# A nanobody against a bacterial nucleotidyl transferase domain

We begin with a phenylalanine on a target helix, around which the starting nanobody gathered a tyrosine, a leucine, a serine and a tryptophan. The target was a bacterial polymerase nucleotidyl transferase domain-containing protein. Every structure and binding outcome here was computed, and none came from an assay.

The target sequence: MKQASSLGKSRPKVSVLDFTFDEIREFLAAGLKNRNVEKAYIAGSVASGGAGAWSDIDLVVIKKTATPFPERPFEFVGLFDLGVPLDILVYTPEEIARMDANPTAFWRDVQKKWVRIV

The starting nanobody: QVQLVESGGGLVQAGGSLRLSCAASGSSVSINIMGWYRQAPGKERELVAAISSSGRTEYADSVKGRFTISRDNAKNTVYLQMNSLKPEDTAVYYCNFLEFRPDGPGGYFKSYWGKGTPVTVSS

Structure prediction before any mutation:
């Protein structure tokens, strides 16, 4: 298969493809240690094996917190040291219980192929 | 699709100052967290500073008291004022934006990296 443009070598300087799944898992698990995280999962194409050079890492974190949902990723800014695009969701156990009791199609799909890391 | 453009890097003498900026373009959605990371040759990328939409800040210990992060929410722009620069501050500086997307069930956070701006601090 031919790449058709002068940009045919376009990929990020740091890509999810530069790491094994185990390297990503170990990095994220280490960065979540001692942060009162109950559970954490890698989801999306990295978990399912379909990741390409431009793919994000999708991370779901479950912990008790009083922080409003849009501000919750702030305590995890050190995880971005890996340099790969990282999409993060932080839910409380109570929020997870409510979503499990009345799941959307999105929530069901996320859970089908995620991999627990904490 | 958000695109990030860093500017303000360059060559400066030790003890000098630089101001980096990074602006998001191509989207009207809100940016919740903006940050600066740096990577020196042969080293891992590291957080320098981050700022939330409410104005909370985090700094690496090595830059506290010398660097100041700020943001202009109307322009989706983050700044890094770098004072009292040292040769060990030499690196490529990258901005990272975390956008909250409220649509769909639960919402989610999407991250974006800039291409980097080199900073060289000479002795």
């Amino acid at each position: 298969m031919k790449q058709a443009s002068s940009l045919g070598k376009s990929r990020p300087k740091v890509s999810v493809l530069d790491f094994t799944f185990d390297e990503i898992r170990e990095f994220l698990a280490a960065g979540l240690k001692n942060r009162n995280v109950e559970k954490a999962y890698i989801a999306g194409s990295v978990a399912s094996g379909g990741a390409g050079a431009w793919s994000d890492i999708d991370l779901v974190v479950i912990k008790k917190t009083a922080t409003p949902f849009p501000e919750r990723p702030f305590e995890f800014v050190g995880l971005f040291d890996l340099g790969v695009p990282l999409d993060i969701l932080v839910y409380t156990p109570e929020e997870i219980a409510r979503m499990d009791a009345n799941p959307t199609a999105f929530w069901r799909d996320v859970q089908k192929k995620w991999v627990r890391i904490v | 699709q958000v695109q990030l453009v860093e500017s303000g890097g360059g060559l400066v003498q030790a003890g000098g100052s630089l101001r980096l900026s990074c602006a998001a373009s191509g989207s009207s959605v809100s940016i919740n967290i903006m940050g600066w990371y740096r990577q020196a040759p042969g080293k891992e990328r590291e957080l320098v500073a981050a700022i939330s939409s409410s104005g909370r800040t985090e700094y690496a210990d090595s830059v506290k008291g010398r660097f100041t992060i700020s943001r202009d929410n109307a322009k989706n722009t983050v700044y890094l004022q770098m004072n009292s620069l040292k040769p060990e501050d030499t690196a490529v500086y990258y901005c990272n934006f975390l956008e909250f997307r409220p649509d769909g069930p639960g919402g989610y956070f999407k991250s974006y990296w800039g291409k980097g701006t080199p900073v060289t601090v000479s002795s």

Numbering runs sequentially along each chain, with no antibody scheme, making that phenylalanine Phe80. Nearby, the binder's CDR3 loop lay along the target strand from Leu86 to Leu89, while CDR2 met target Glu71 and Phe74. Each design altered the best sequence so far, the parent sequence.

## 1. L98G

Binder Leu98, in CDR3, rested against target Phe80. Were the binder to take on L98G, the predicted result would be a large loss of binding. Glycine kept no lasting contact, and hydrogen bonds to target Glu71 and Asp87 disappeared elsewhere. Removing the side chain probably left a hollow in the interface.

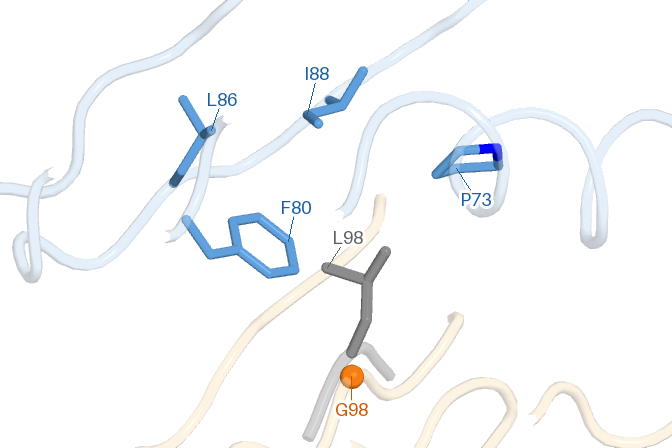
L98G beside target Pro73, Phe80, Leu86 and Ile88, with the old residue gray, the new orange and the target blue. Here and below, any dashes link polar atoms that lie close in one sampled model; the discussion ignores those that don't recur across predictions.

## 2. K110E

Binder Lys110, in CDR3, formed a salt bridge with target Asp56 and touched Asp87. With K110E, modelled binding suffered. Glutamate found no stable partner, and neighbouring hydrogen bonds to the target strand were lost. An acid was presumably unwelcome beside two aspartates.

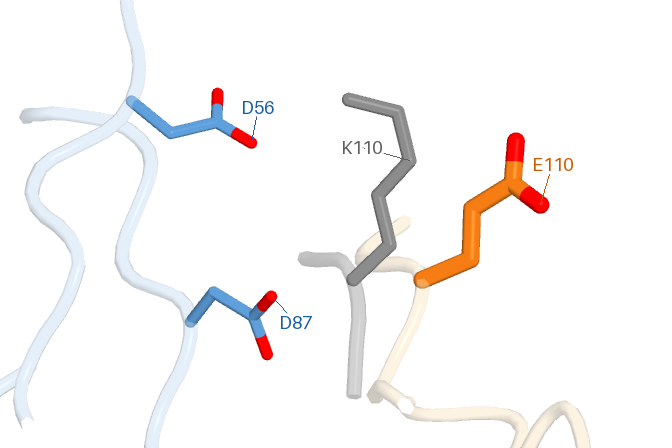
K110E with target Asp56 and Asp87.

## 3. K110Q

The same lysine, facing target Asp56 and Asp87, next became a neutral amide. With K110Q, the binder appeared in the prediction to bind less tightly. Glutamine only grazed the aspartates, which suggests that the positive charge itself mattered.

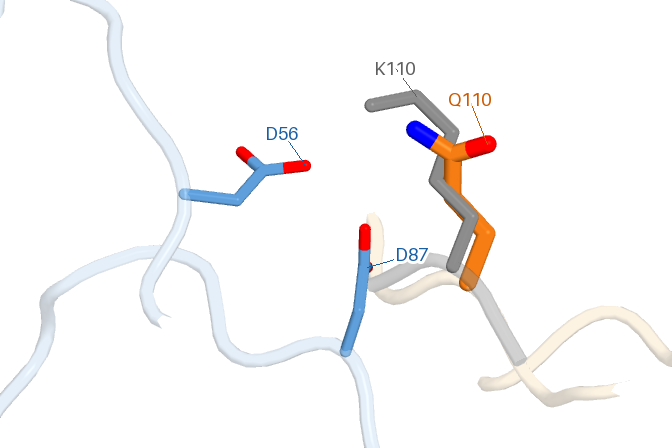
K110Q with target Asp56 and Asp87.

## 4. F109H

Binder Phe109, in CDR3, lay against target Phe69, Pro70 and Pro73, its backbone hydrogen-bonded to that of Ile88. Predicted affinity for the F109H variant went up, and the substitution was carried forward. Histidine gave up Phe69 but kept both prolines and the backbone bond, adding a hydrogen bond to the Pro70 backbone. A ring able to both pack and donate a hydrogen bond probably suited this spot.

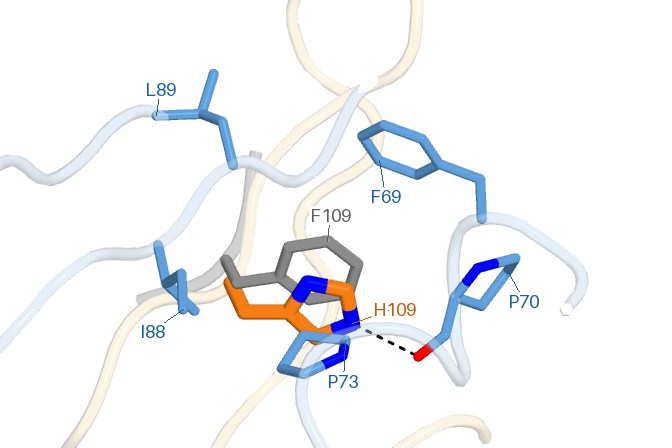
F109H among target Phe69, Pro70, Pro73 and Ile88.

## 5. L98A

Back at target Phe80, binder Leu98 was shortened to alanine. The computed affinity of L98A, set against the parent sequence, came out behind. Alanine still reached Phe80, as binder Asn96 now did, but a methyl group likely filled the space less well.

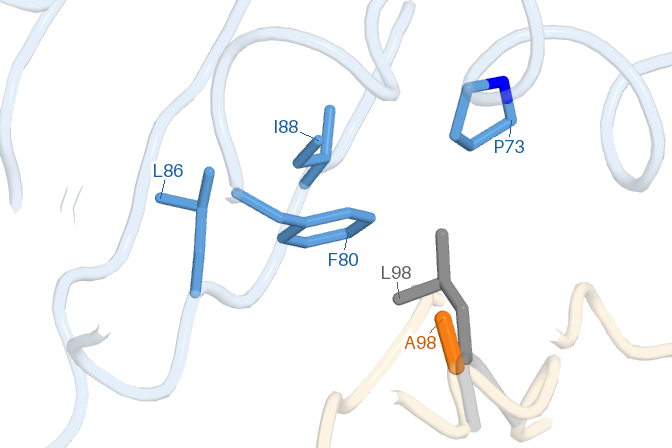
L98A beside target Pro73, Phe80, Leu86 and Ile88.

## 6. S111P

Binder Ser111, in CDR3, touched target Phe80 and hydrogen-bonded to the Leu86 backbone and, through its own backbone, to Asp87. The S111P variant's affinity was estimated to be far lower than the parent's. Proline met target Phe80 and Pro85 but made neither bond. Its lack of both a hydroxyl and a backbone NH plausibly explains the loss.

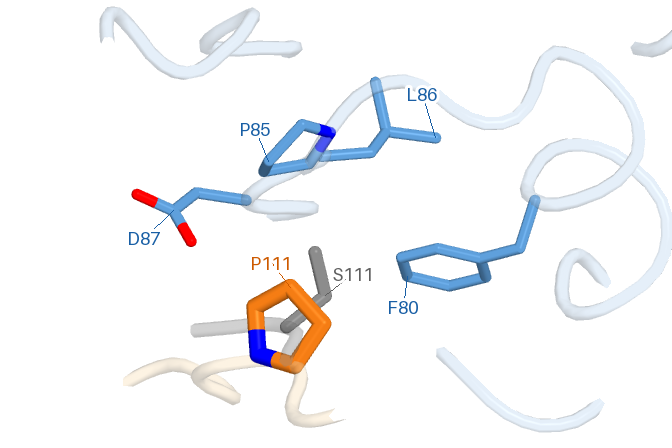
S111P with target Phe80, Pro85, Leu86 and Asp87.

## 7. S54I

Over in CDR2, binder Ser54 hydrogen-bonded to target Glu71. When the binder took on S54I, the predicted result was an improvement in binding, and it joined F109H in the parent sequence. Isoleucine leaned against Glu71 instead. Covering the glutamate's nonpolar stem may have been worth more than a hydrogen bond that water could replace.

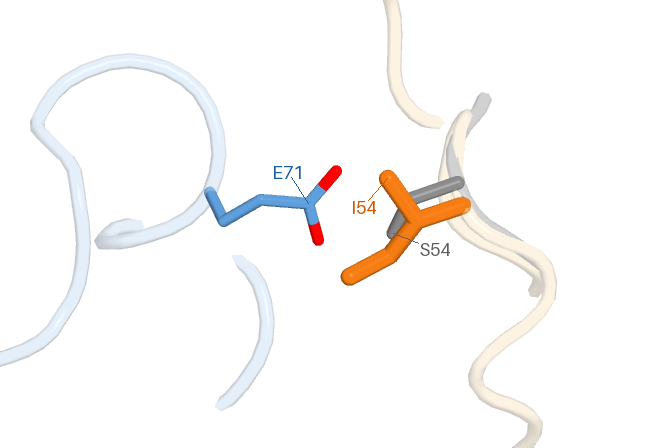
S54I next to target Glu71.

## 8. K110E

In this parent, binder Lys110 formed salt bridges with both target Asp56 and Asp87. Under K110E, predicted binding suffered badly. Glutamate sat close to both acids, so repulsion had probably replaced attraction.

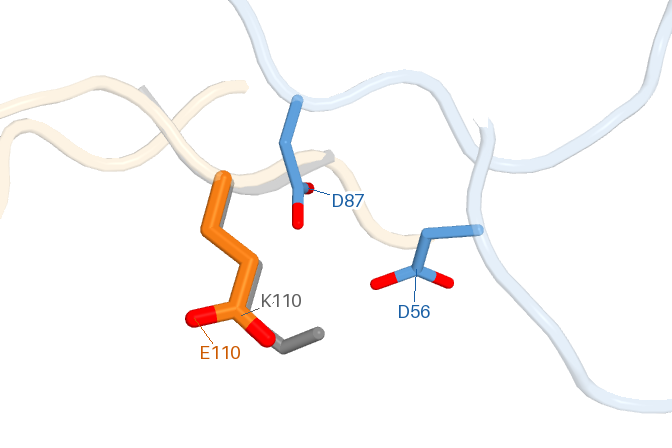
K110E facing target Asp56 and Asp87.

## 9. G107V

Binder Gly107, in CDR3, only brushed target Phe69, Leu89 and Tyr91. With G107V, the modelled binder appeared to hold on about as tightly, and the parent sequence stayed. Valine contacted Phe69, and its backbone hydrogen-bonded to Tyr91. These contacts do not explain why nothing was gained.

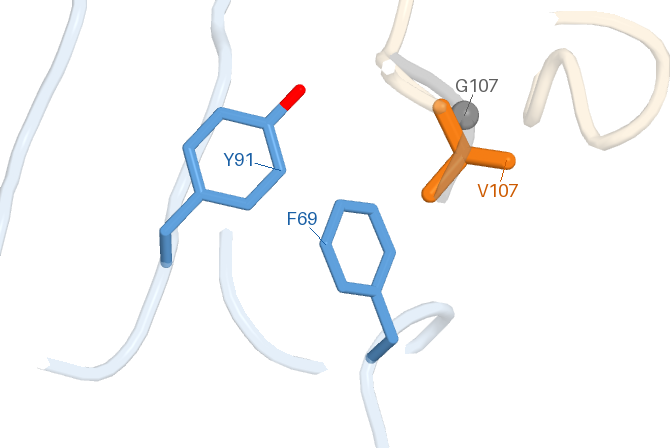
G107V with target Phe69 and Tyr91.

## 10. I33F

Binder Ile33, in CDR1, sat against target Pro73 and Phe74. Predicted affinity for the I33F variant went down sharply. Phenylalanine kept both partners and reached target Glu71, while binder Ile31 lost touch with target Pro70. The larger ring may have displaced its own loop.

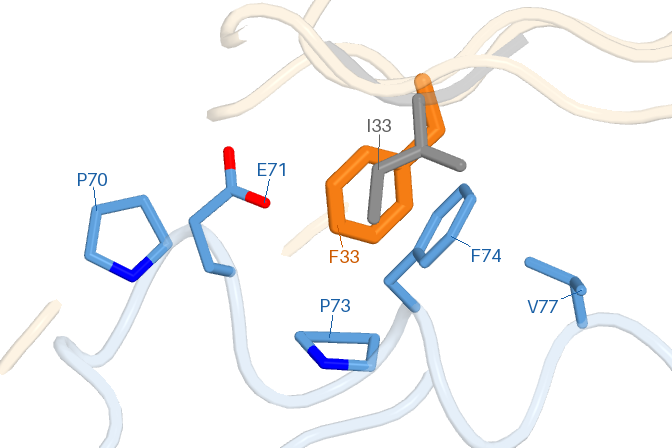
I33F among target Pro70, Glu71, Pro73 and Phe74.

## 11. S111M

We return to binder Ser111, which touched target Phe80 and hydrogen-bonded to Leu86 and Asp87. Against the parent sequence, the computed affinity of S111M came out behind. Methionine contacted target Phe80, Pro85 and Leu86, but both bonds went, as did the backbone link from binder His109 to target Ile88. As with proline, packing apparently could not replace serine's hydrogen bonds.

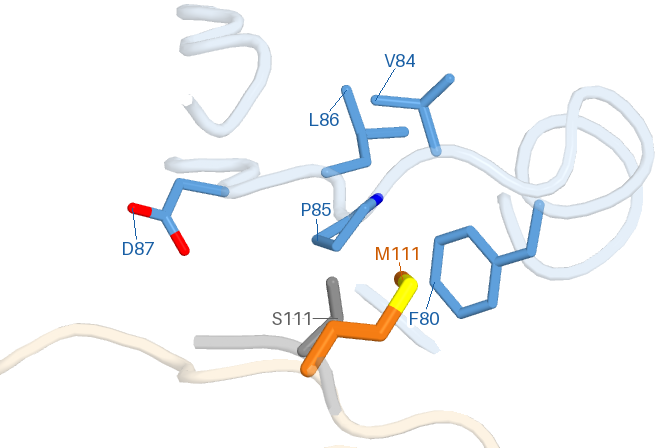
S111M with target Phe80, Pro85, Leu86 and Asp87.

## 12. L98F

Binder Leu98, the neighbour of target Phe80, now became aromatic. The L98F variant's affinity was estimated to be far below the parent's. The ring kept Phe80 and added target Pro73 and Ile88, while binder Lys110 stopped packing against target Asp87. Crowding seems likely: with smaller residues also disfavoured, leucine looked like the best fit tried.

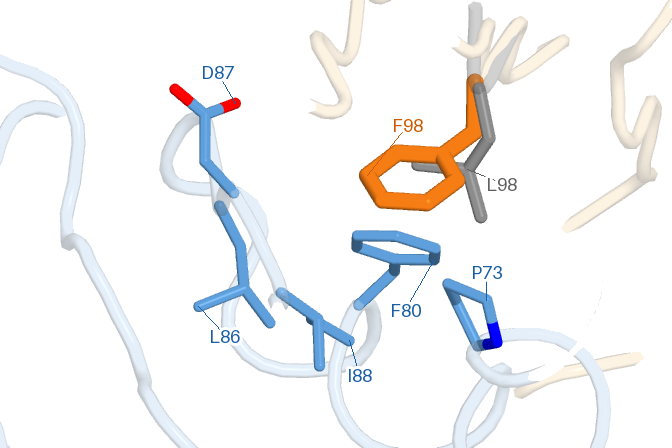
L98F among target Pro73, Phe80, Asp87 and Ile88.

## 13. Y108K

Binder Tyr108, in CDR3, lay on target Leu89. Were the binder to adopt Y108K, the expected result would be a loss of binding. Lysine still touched Leu89 and gained a salt bridge with target Asp58. Perhaps that charge pair could not repay the loss of a broad aromatic surface.

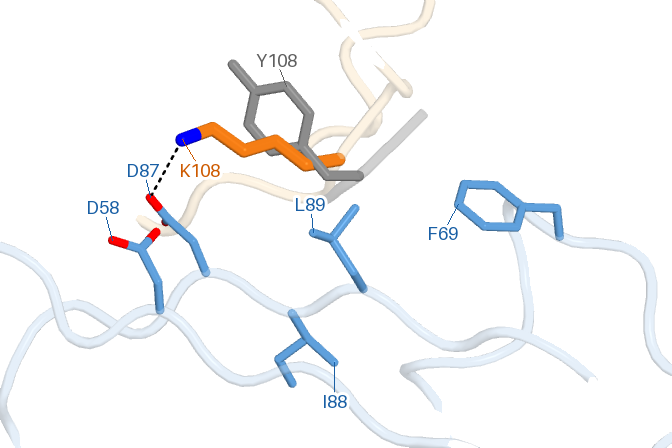
Y108K with target Asp58, Asp87 and Leu89.

## 14. P105D

Binder Pro105, in CDR3, touched target Met99. As for P105D, computed binding suffered. Aspartate settled on no target residue. A charge probably suited the methionine poorly, and the loop may also have missed proline's rigidity.

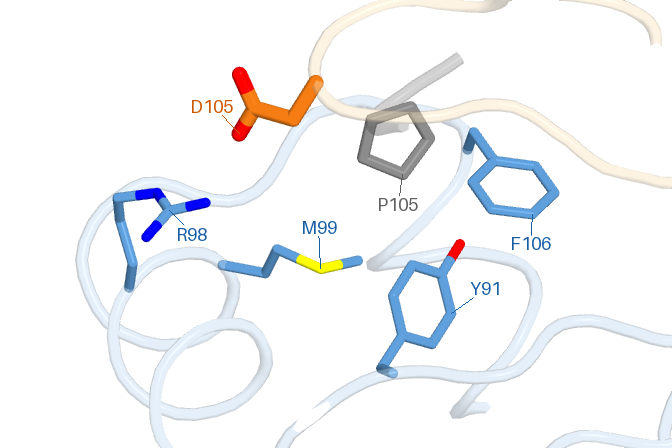
P105D near target Tyr91, Arg98, Met99 and Phe106.

## 15. F100Q

Binder Phe100, in CDR3, contacted target Phe69 and Pro70. With F100Q, the binder was predicted to bind more tightly, and the substitution entered the parent sequence. Glutamine kept only Phe69, but binder His109 now reached that ring too, and binder Tyr108 met target Asp87. A slimmer side chain may have let the loop settle.

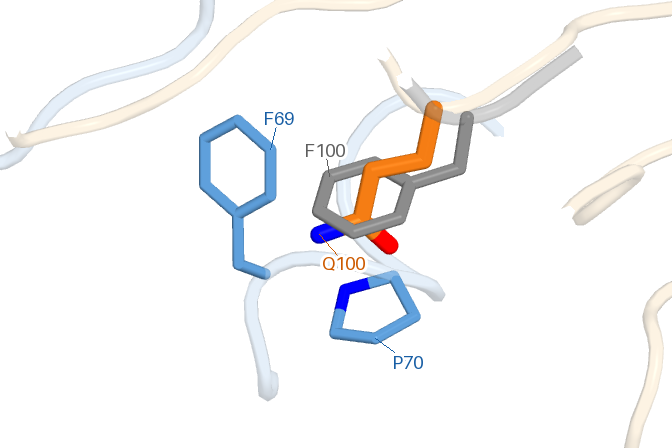
F100Q beside target Phe69 and Pro70.

## 16. G107V

In the new parent, the backbone of binder Gly107 hydrogen-bonded to target Tyr91. Predicted affinity for the G107V variant fell steeply. Valine lacked that bond and merely skimmed target Phe69 and the strand, while the binder's framework lost packing at target Val77 and Gly83. Since valine was tolerated before F100Q, the room available here probably depended on how the loop sat.

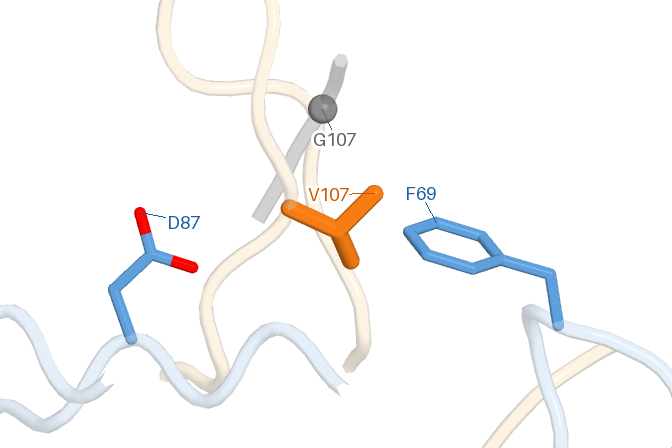
G107V near target Phe69 and Asp87, with the old binder laid onto the new pose.

## 17. I54Y

Binder Ile54 rested on target Glu71. The modelled affinity of I54Y, set against the parent sequence, came out behind. Tyrosine also lay against Glu71, but binder Ser53 lost its hydrogen bond to that glutamate. The bulkier ring may have disturbed its neighbour.

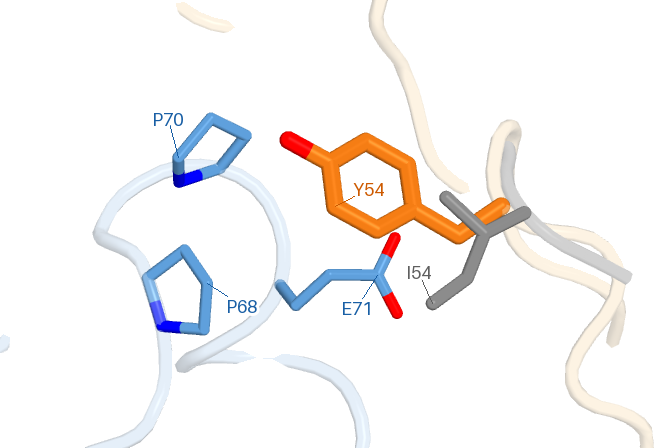
I54Y with target Pro68, Pro70 and Glu71.

## What this target wants

The best design overall was design 15, carrying S54I/F100Q/F109H, and it was predicted to bind far better than the starting nanobody.

Its sequence: QVQLVESGGGLVQAGGSLRLSCAASGSSVSINIMGWYRQAPGKERELVAAISSIGRTEYADSVKGRFTISRDNAKNTVYLQMNSLKPEDTAVYYCNFLEQRPDGPGGYHKSYWGKGTPVTVSS

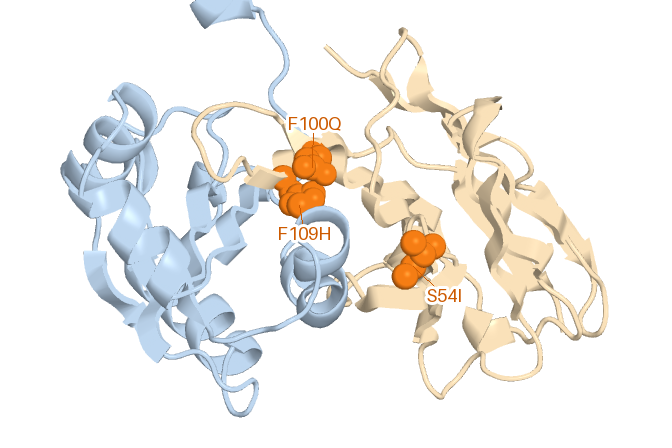
The final complex, with the target pale blue, the binder pale orange and the side chains of S54I/F100Q/F109H as orange spheres.

The predictions favoured a binder that surrounded target Phe80 with Tyr37, Leu98, Ser111 and Trp113 and hydrogen-bonded along the nearby strand. In CDR3, they preferred a medium aliphatic side chain at 98, a small hydroxyl at 111, a positive charge at 110 facing target Asp56 and Asp87, and a hydrogen-bonding ring at 109 beside target Pro70. Glutamine at 100, proline at 105, glycine at 107 and tyrosine at 108 supported that loop. Against target Glu71, Pro73 and Phe74, they favoured isoleucine at binder positions 33 and 54.

They argued against aromatic bulk at binder positions 33, 54 and 98, shrinking Leu98, acids at 105 or 110, lysine at 108, and anything that cost Ser111 its hydrogen bonds. Valine at 107 was disfavoured once Gln100 was present, a reminder that a substitution tolerated in one parent sequence may be costly in another.